# Reading a minibinder interface on a LytTR domain

The surface covered by this binder combined one face of a target helix with a neighbouring strand and loop. The helix presented an exposed phenylalanine, a valine and long arginine side chains, while the strand and loop offered backbone groups and a proline ring. The target was a LytTR family DNA-binding domain-containing protein from Senegalimassilia, and the binder was a helical miniprotein of 63 residues.

Target sequence: MVDPAEVEFVESERRKVRLHSVRGECIETYATLGQMLDMLPECFVHCHKSYLVNMACIVELRPSSVLLRSGREVPVSQRQRTSVRDSFFHYVGLNAR

Starting binder: SEREEEEAFYRFLQTLGRREALAAYFAEMGKADRALEAGIISEEEYNEIFRVLYRAALRHLRQ

Folding the sequences together gives this model.
């Protein structure tokens, strides 16, 4: 049903995850973020203990958050700050022309 | 100013190949990370450094 390219970020809450689309739609399912990361394209990364973000949807990387195409802002934990930044610039470098 | 620092870093990156420019960006951000963790710079100073380096590196990669 949901095209992974349309998913901007994944949120975890208890035993469920919510997949949030660029259009604001949300799908909920039983899973962990780790399980979702195994199933989603490699453009998804952990940015917070409770969030995955689709790097293809990042408009701007900020010191403690990412701004997405929909205007949504998702937090980046201090622990994940370096890895998210490194992944994002590697992703941009591979896809830039 | 912030804009002047961004432009200076961008010009420096222009002297490097793509891989070297990414490495330079990561090295400078790593210094800022460590300085923040050590309390040598404030969050405000860190955010300024972040913006300067981010904007310069992104311009370089997207040209």

At the start, the binder's second helix lay against target Thr82, Arg85, Asp86 and Phe89. Its third helix covered target Glu60 to Pro63, along with target Arg81, Phe89 and Val92. All structures and outcomes here were computed predictions, and none was measured in a laboratory.

Each trial mutated the parent, meaning the best design up to that point. Residues belong to the binder unless marked as the target's, which matters because both chains had a Leu61 and an Arg62.

## 1. Phe50Leu

Phe50, on the third helix, rested against target Leu61, Arg62 and Pro63. When Phe50Leu was introduced into the parent, predicted binding declined sharply. The variant could not be placed reliably on the target and was discarded. Leucine is hydrophobic too, but it probably covered too little of this patch to replace a broad ring.

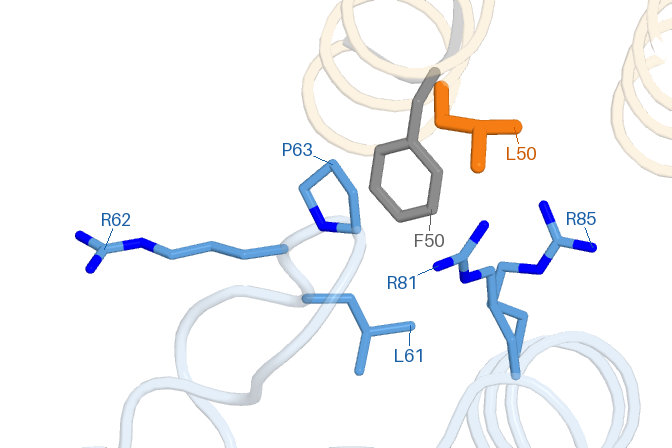
Phe50Leu is shown with target Leu61, Arg62, Pro63, Arg81 and Arg85, with the old side chain gray, the new one orange and target residues blue. The close-ups each come from a single predicted structure, whose polar contacts are dashed; the text counts only contacts that most of the models share.

## 2. Asp33His + Tyr46Asp

Asp33, on the second helix, formed a salt bridge with target Arg85 and a hydrogen bond to target Thr82. Tyr46, on the third, leaned on target Arg81. With Asp33His + Tyr46Asp, the target was expected to be held far more weakly, so the parent stayed. No dependable complex emerged. Losing the charge pair, the aromatic packing or both could have been responsible.

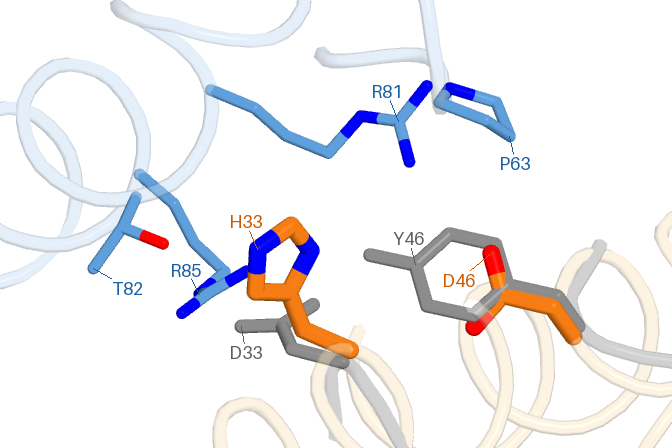
Asp33His + Tyr46Asp is laid onto the parent's pose, beside target Pro63, Arg81, Thr82 and Arg85.

## 3. Phe50Trp

This trial changed the ring that lay on target Leu61, Arg62 and Pro63. After Phe50Trp, the binder was predicted to bind much more tightly, and it became the parent.

Trp50 kept the old contacts, extended to target Arg81 and Arg85, and formed a hydrogen bond to the backbone of target Leu61. Elsewhere, Tyr46 gained a hydrogen bond to target Arg85, Tyr54 reached target Phe88, and Leu58 met target Val92. The indole probably suited this site because it was wide enough to span strand and helix, and carried an NH donor that phenylalanine and leucine side chains lack.

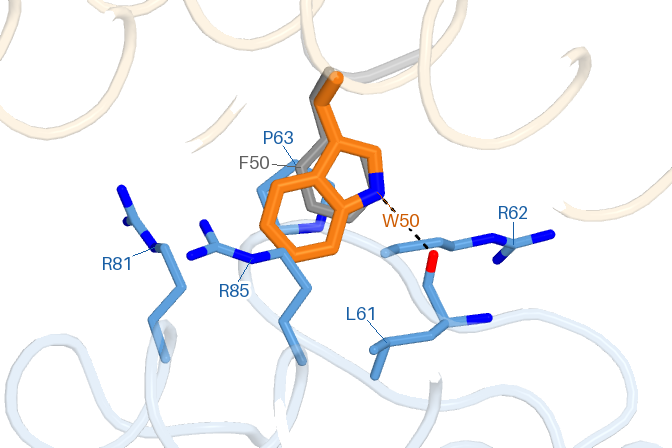
Phe50Trp is shown with target Leu61, Arg62, Pro63, Arg81 and Arg85.

## 4. Leu22Met + Met29Phe

On the second helix, Leu22 touched target Phe89 and Met29 touched target Arg85. Leu22Met + Met29Phe yielded a binder predicted to grip less firmly than the parent, and it was set aside.

Met22 lay against target His90 instead, while Phe29 contacted target Arg85 and Phe89. Target Arg85 lost its packing with Tyr25 and its hydrogen bond with Tyr46. The pair may have disturbed the arrangement around that arginine, although neither mutation was tested alone.

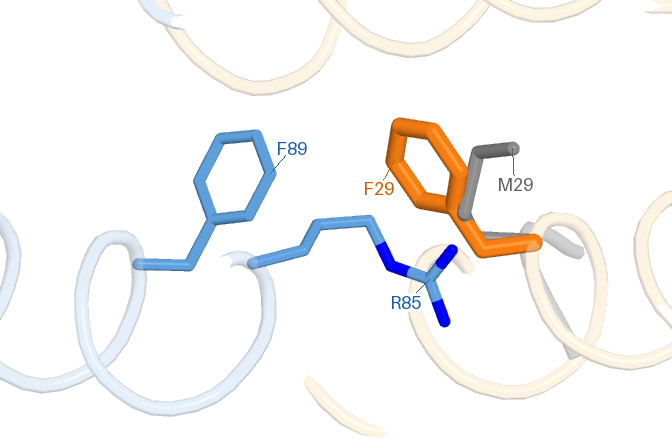
Met29Phe is shown with target Arg85 and Phe89.

## 5. Arg18Ala + Tyr54Glu

Arg18, on the second helix, only grazed target Val92, Gly93 and Ala96. Tyr54, on the third, contacted target Glu60, Leu61, Phe88 and Phe89 and hydrogen-bonded to the backbone of target Leu61. When Arg18Ala + Tyr54Glu was introduced, predicted binding held steady, and the parent was retained.

Ala18 just brushed target Ala96. Glu54 preserved the backbone bond and contact with target Leu61 and Phe89, but brought a like charge near target Glu60. Leu58 gained target Phe88, binder Leu61 traded target Phe89 for target Ala96, and binder Arg62 bonded to the backbone of target Ile58. Gains and losses may have cancelled.

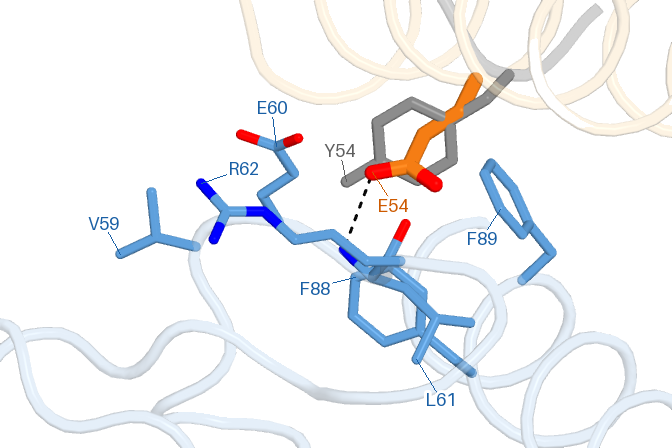
Tyr54Glu is shown with target Val59 to Arg62, Phe88 and Phe89.

## 6. Leu61Phe

Binder Leu61, near the end of the third helix, sat against target Phe89 and Val92. With Leu61Phe, the target was expected to be held more weakly, and the mutation was dropped. Phe61 touched target Val92 and Gly93 but no longer target Phe89, and Tyr46 lost its hydrogen bond to target Arg85. The rigid ring apparently fitted this spot less well than branched leucine.

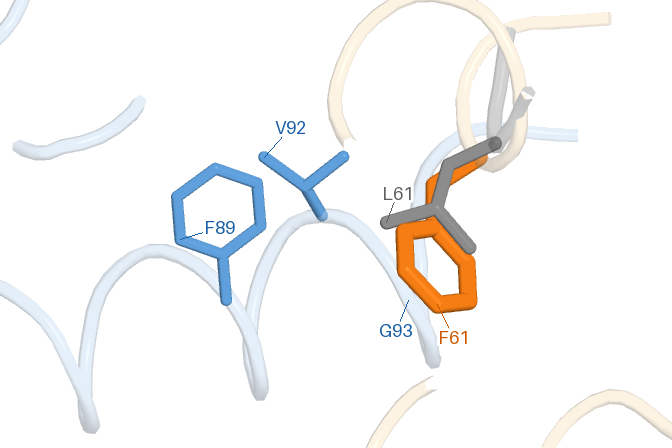
Leu61Phe is shown with target Phe89, Val92 and Gly93.

## 7. Tyr54Arg + Leu61Phe

Tyr54 linked the target strand to target Phe88 and Phe89, while binder Leu61 covered target Phe89 and Val92. After Tyr54Arg + Leu61Phe, the binder was predicted to bind far more loosely, and the parent stood. There was no trustworthy bound structure to inspect. Because the decline exceeded that of Leu61Phe alone, arginine probably added harm, perhaps by placing a long, positive side chain in a partly hydrophobic site.

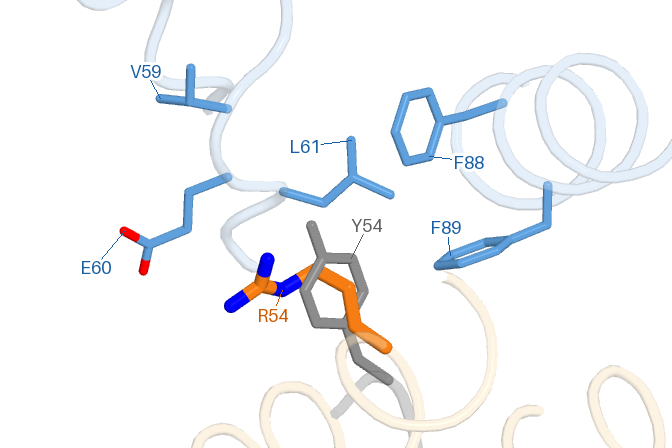
Tyr54Arg is shown with target Val59, Glu60, Leu61, Phe88 and Phe89.

## 8. Asp33Glu

In the parent, Asp33 formed a salt bridge with target Arg85. Asp33Glu yielded a binder computed to grip much less firmly, and it was not kept. Its position on the target was uncertain. Glutamate retains the charge and adds only a methylene group, so the reach and orientation of the carboxylate seemed to matter greatly.

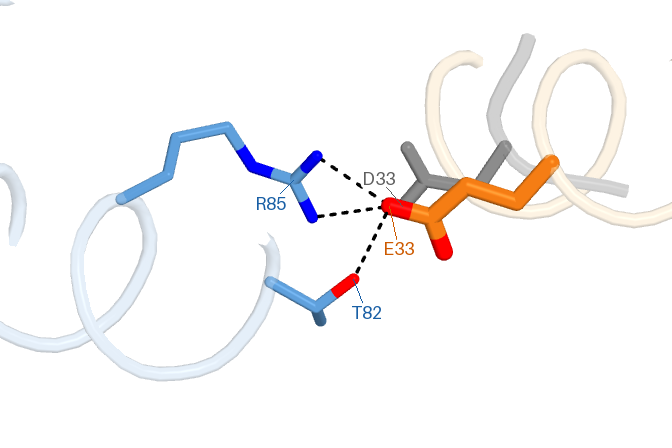
Asp33Glu is shown with target Thr82 and Arg85.

## 9. Leu53Gly + His60Val

Leu53 and His60 lay on the third helix without lasting contact with the target. When Leu53Gly + His60Val was introduced, predicted binding improved, and both mutations were carried forward. Neither new residue engaged the target consistently, so the contacts did not explain the gain. Glycine usually destabilizes helices, which makes this a poor result to generalize from.

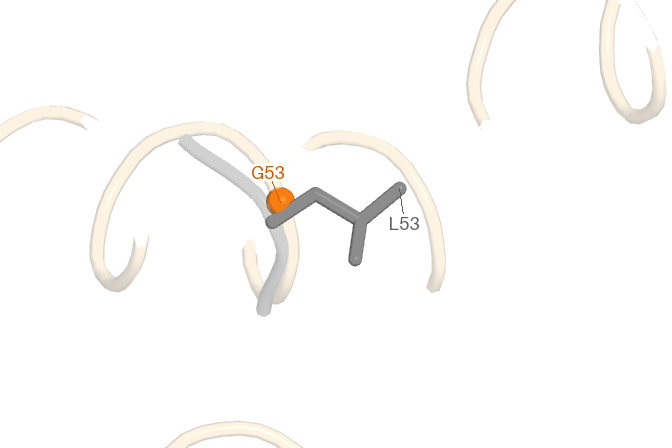
Leu53Gly is shown with no target residue near enough to draw.

## 10. Tyr25Gln + Phe26Leu

These neighbouring rings on the second helix both met target Phe89, with Tyr25 also touching target Arg85 and Phe26 target Asp86. With Tyr25Gln + Phe26Leu, the target was expected to be held far more weakly, and the pair was rejected. The variant settled into no reliable binding mode. Thinner packing along the target helix was a plausible cause, but this trial could not divide the blame.

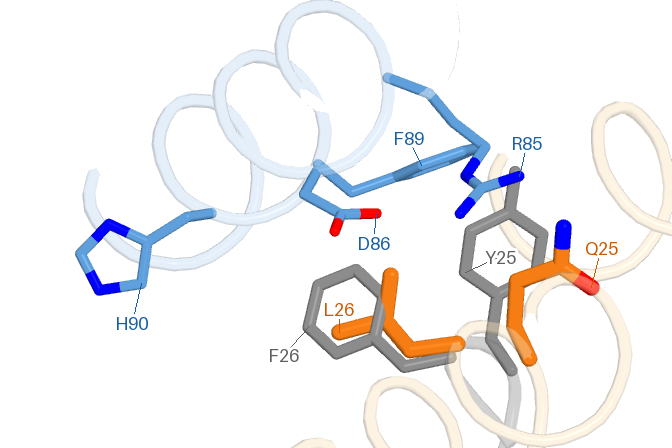
Tyr25Gln + Phe26Leu is shown with target Arg85, Asp86, Phe89 and His90.

## 11. Glu48Arg + Tyr54Ser

Glu48, on the third helix, had no persistent target partner. Tyr54 still touched target Glu60, Leu61, Phe88 and Phe89 and bonded to the strand backbone. After Glu48Arg + Tyr54Ser, the binder was predicted to bind more tightly, and it became the parent.

Ser54 kept the hydrogen bond to the backbone of target Leu61 and the contact with target Phe89, while Arg48 found no regular partner. Arg18 gained hydrogen bonds to the backbone of target Val92 and Gly93, and Arg51 reached target Pro63, although binder Leu61 lost a contact with target Gly93. A small polar residue may have let the helices settle differently, but the charge reversal at position 48 could also have contributed.

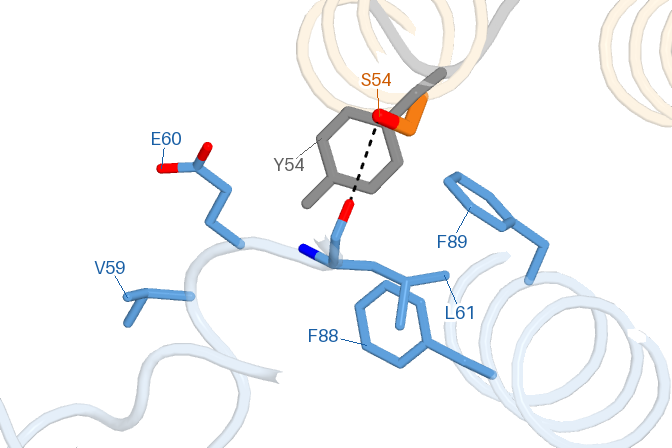
Tyr54Ser is shown with target Val59, Glu60, Leu61, Phe88 and Phe89.

## 12. Tyr25Leu

Tyr25 lay across target Arg85 and Phe89. Tyr25Leu yielded a binder predicted to grip less firmly, so tyrosine stayed. Leu25 reached only target Phe89, and Arg18 lost its bond to the backbone of target Gly93. A flat ring can lie against both an arginine and another ring, a role that leucine, and perhaps the earlier glutamine, seemed unable to fill.

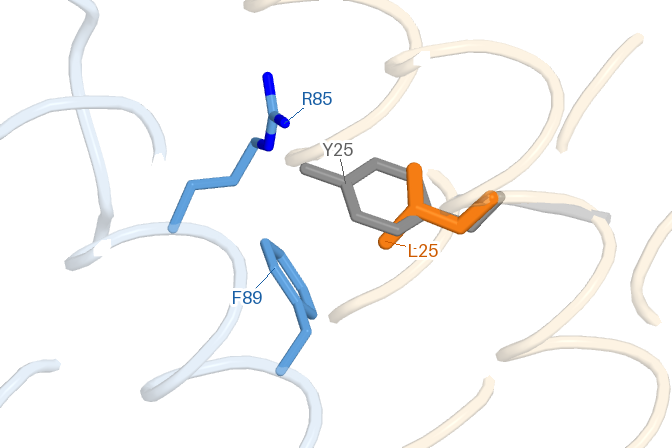
Tyr25Leu is shown with target Arg85 and Phe89.

## 13. Phe26Arg

Phe26 rested on target Asp86 and Phe89. When Phe26Arg was introduced, computed binding stayed about level, and the parent was kept. Arg26 exchanged that packing for a hydrogen bond to the backbone of target Asp86. The polar contact may have compensated, or this ring may simply have contributed less than its neighbour.

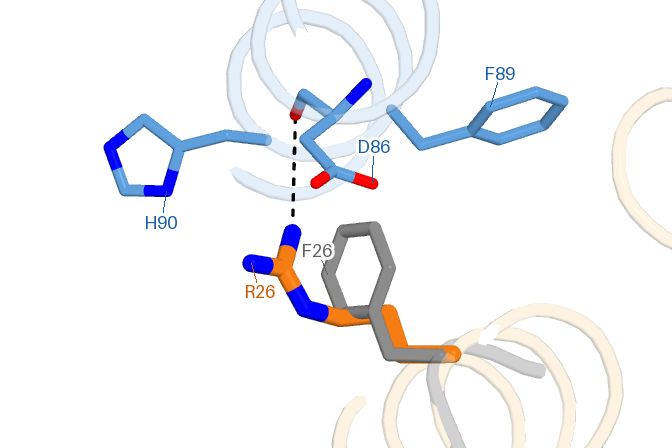
Phe26Arg is shown with target Asp86, Phe89 and His90.

## 14. Trp50Met

Trp50 now hydrogen-bonded to the backbone of target Leu61 and Arg62, and packed against those residues and target Pro63, Arg81 and Arg85. With Trp50Met, the target was expected to be held more weakly, so tryptophan remained. Met50 retained the packing on target Leu61, Arg62 and Pro63, but lost the hydrogen bonds and the reach to the target helix. Together with leucine and phenylalanine, it suggested that hydrophobicity alone did not make full use of this site.

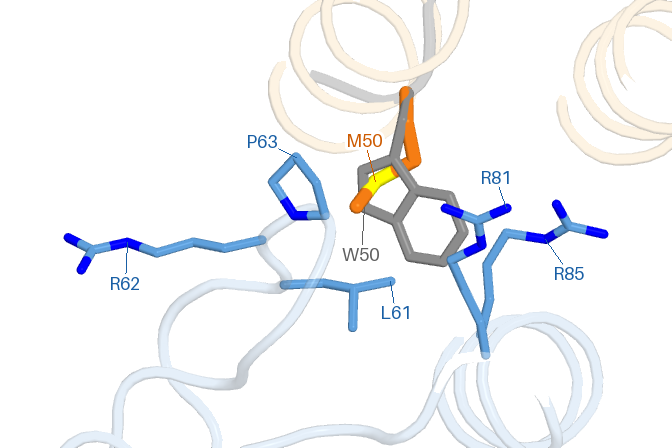
Trp50Met is shown with target Leu61, Arg62, Pro63, Arg81 and Arg85.

## 15. Phe26Leu + Arg51Val

Phe26 contacted target Asp86 and Phe89, and Arg51, on the third helix, touched target Pro63. After Phe26Leu + Arg51Val, the binder was predicted to bind much as before, and neither mutation was adopted.

Leu26 lay against target Asp86 and His90, and Val51 still met target Pro63. Both positions appeared tolerant. This pointed toward Tyr25Gln as the main liability in trial 10, although the parent had changed since then.

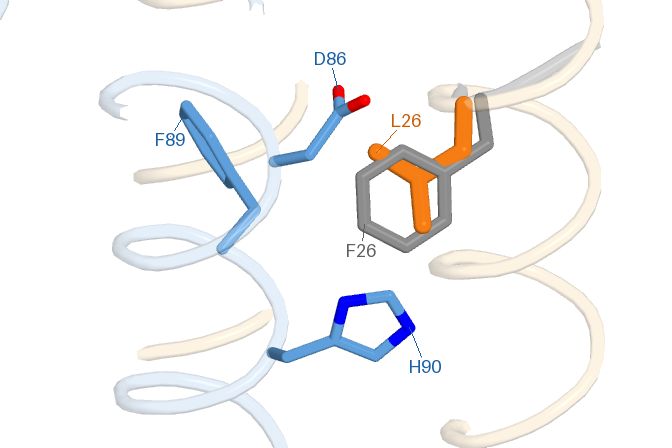
Phe26Leu is shown with target Asp86, Phe89 and His90.

## 16. Met29Phe + Arg62Gln

Met29 lay along target Arg85, and binder Arg62, at the end of the third helix, hydrogen-bonded to the backbone of target Ile58. Met29Phe + Arg62Gln yielded a binder modelled to grip far less firmly, and it was discarded.

Phe29 still touched target Arg85, but Gln62 made no lasting contact. Trp50 lost its packing and backbone bond with target Leu61, and Arg18 lost its bond to target Gly93. Weakened backbone anchoring probably contributed. Met29Phe had now appeared in two unfavourable pairs, which cast suspicion on it without isolating its effect.

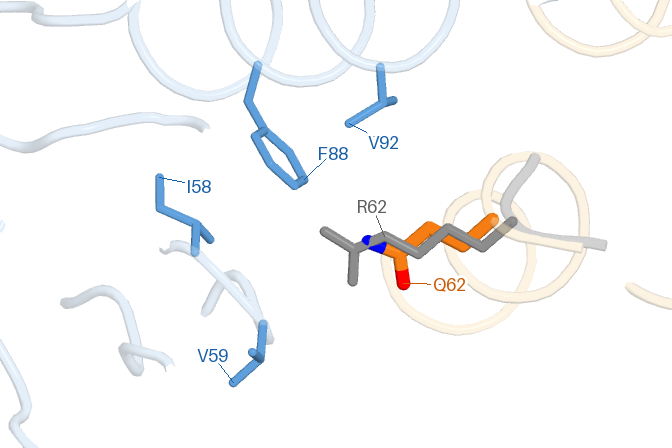
Arg62Gln is shown with target Ile58, Val59, Phe88 and Val92.

## 17. Leu22Ala + Tyr46Trp

Leu22 covered target Phe89, while Tyr46 leaned on target Arg81 and hydrogen-bonded to target Arg85. When Leu22Ala + Tyr46Trp was introduced, predicted binding fell steeply, and the parent was retained.

Ala22 no longer engaged the target steadily. Trp46 touched target Pro63 and Arg81 but made no bond to target Arg85. Arg18 also lost its bond to target Gly93, and Arg51 left target Pro63. Reduced cover of target Phe89 and loss of the tyrosine hydroxyl were both plausible causes.

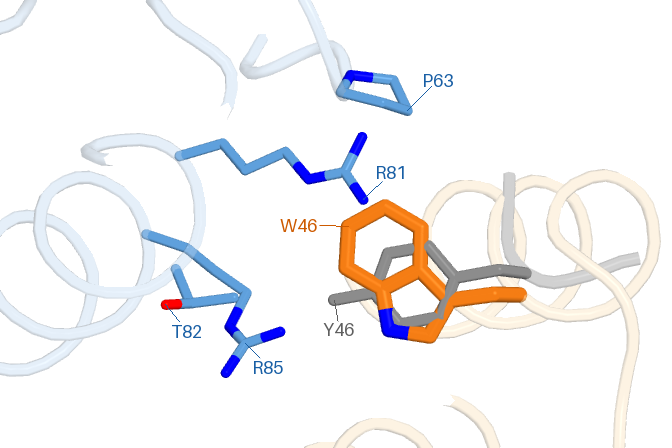
Tyr46Trp is shown with target Pro63, Arg81, Thr82 and Arg85.

## The resulting design and the target's preferences

The best design overall came from trial 11 and carried Glu48Arg + Phe50Trp + Leu53Gly + Tyr54Ser + His60Val. It was predicted to bind far better than the starting binder, with a confidently modelled interface.

Final binder: SEREEEEAFYRFLQTLGRREALAAYFAEMGKADRALEAGIISEEEYNRIWRVGSRAALRVLRQ

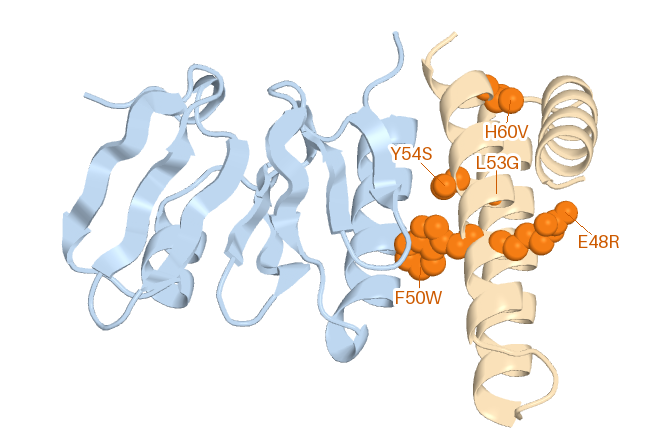
The final complex is shown with the target pale blue, the binder pale orange and side chains that differ from the start as orange spheres.

Along the target strand, the predictions favoured side chains that could hydrogen-bond to the backbone. Tryptophan at position 50 was the clearest case, since it also bridged to the target helix. Position 54 did not need a ring, and serine preserved its backbone bond. Arg18 and binder Arg62 bonded to target backbone farther out, although their separate value was not established.

Around target Arg85, the predictions favoured a short acid at position 33 and tyrosine at 25, with Met29 and Tyr46 supported only by paired mutations. Over target Phe89 and Val92, they favoured leucine at binder position 61, accompanied by Leu22 and Leu58. Positions 26 and 51 appeared to leave room for variation.

The changes to avoid, on this computed evidence, were shrinking residue 50, lengthening Asp33, removing the ring at 25, putting phenylalanine at binder position 61 and probably putting arginine at 54. At the sensitive positions, the predictions favoured a particular length and shape, and matching charge or hydrophobicity alone was not enough.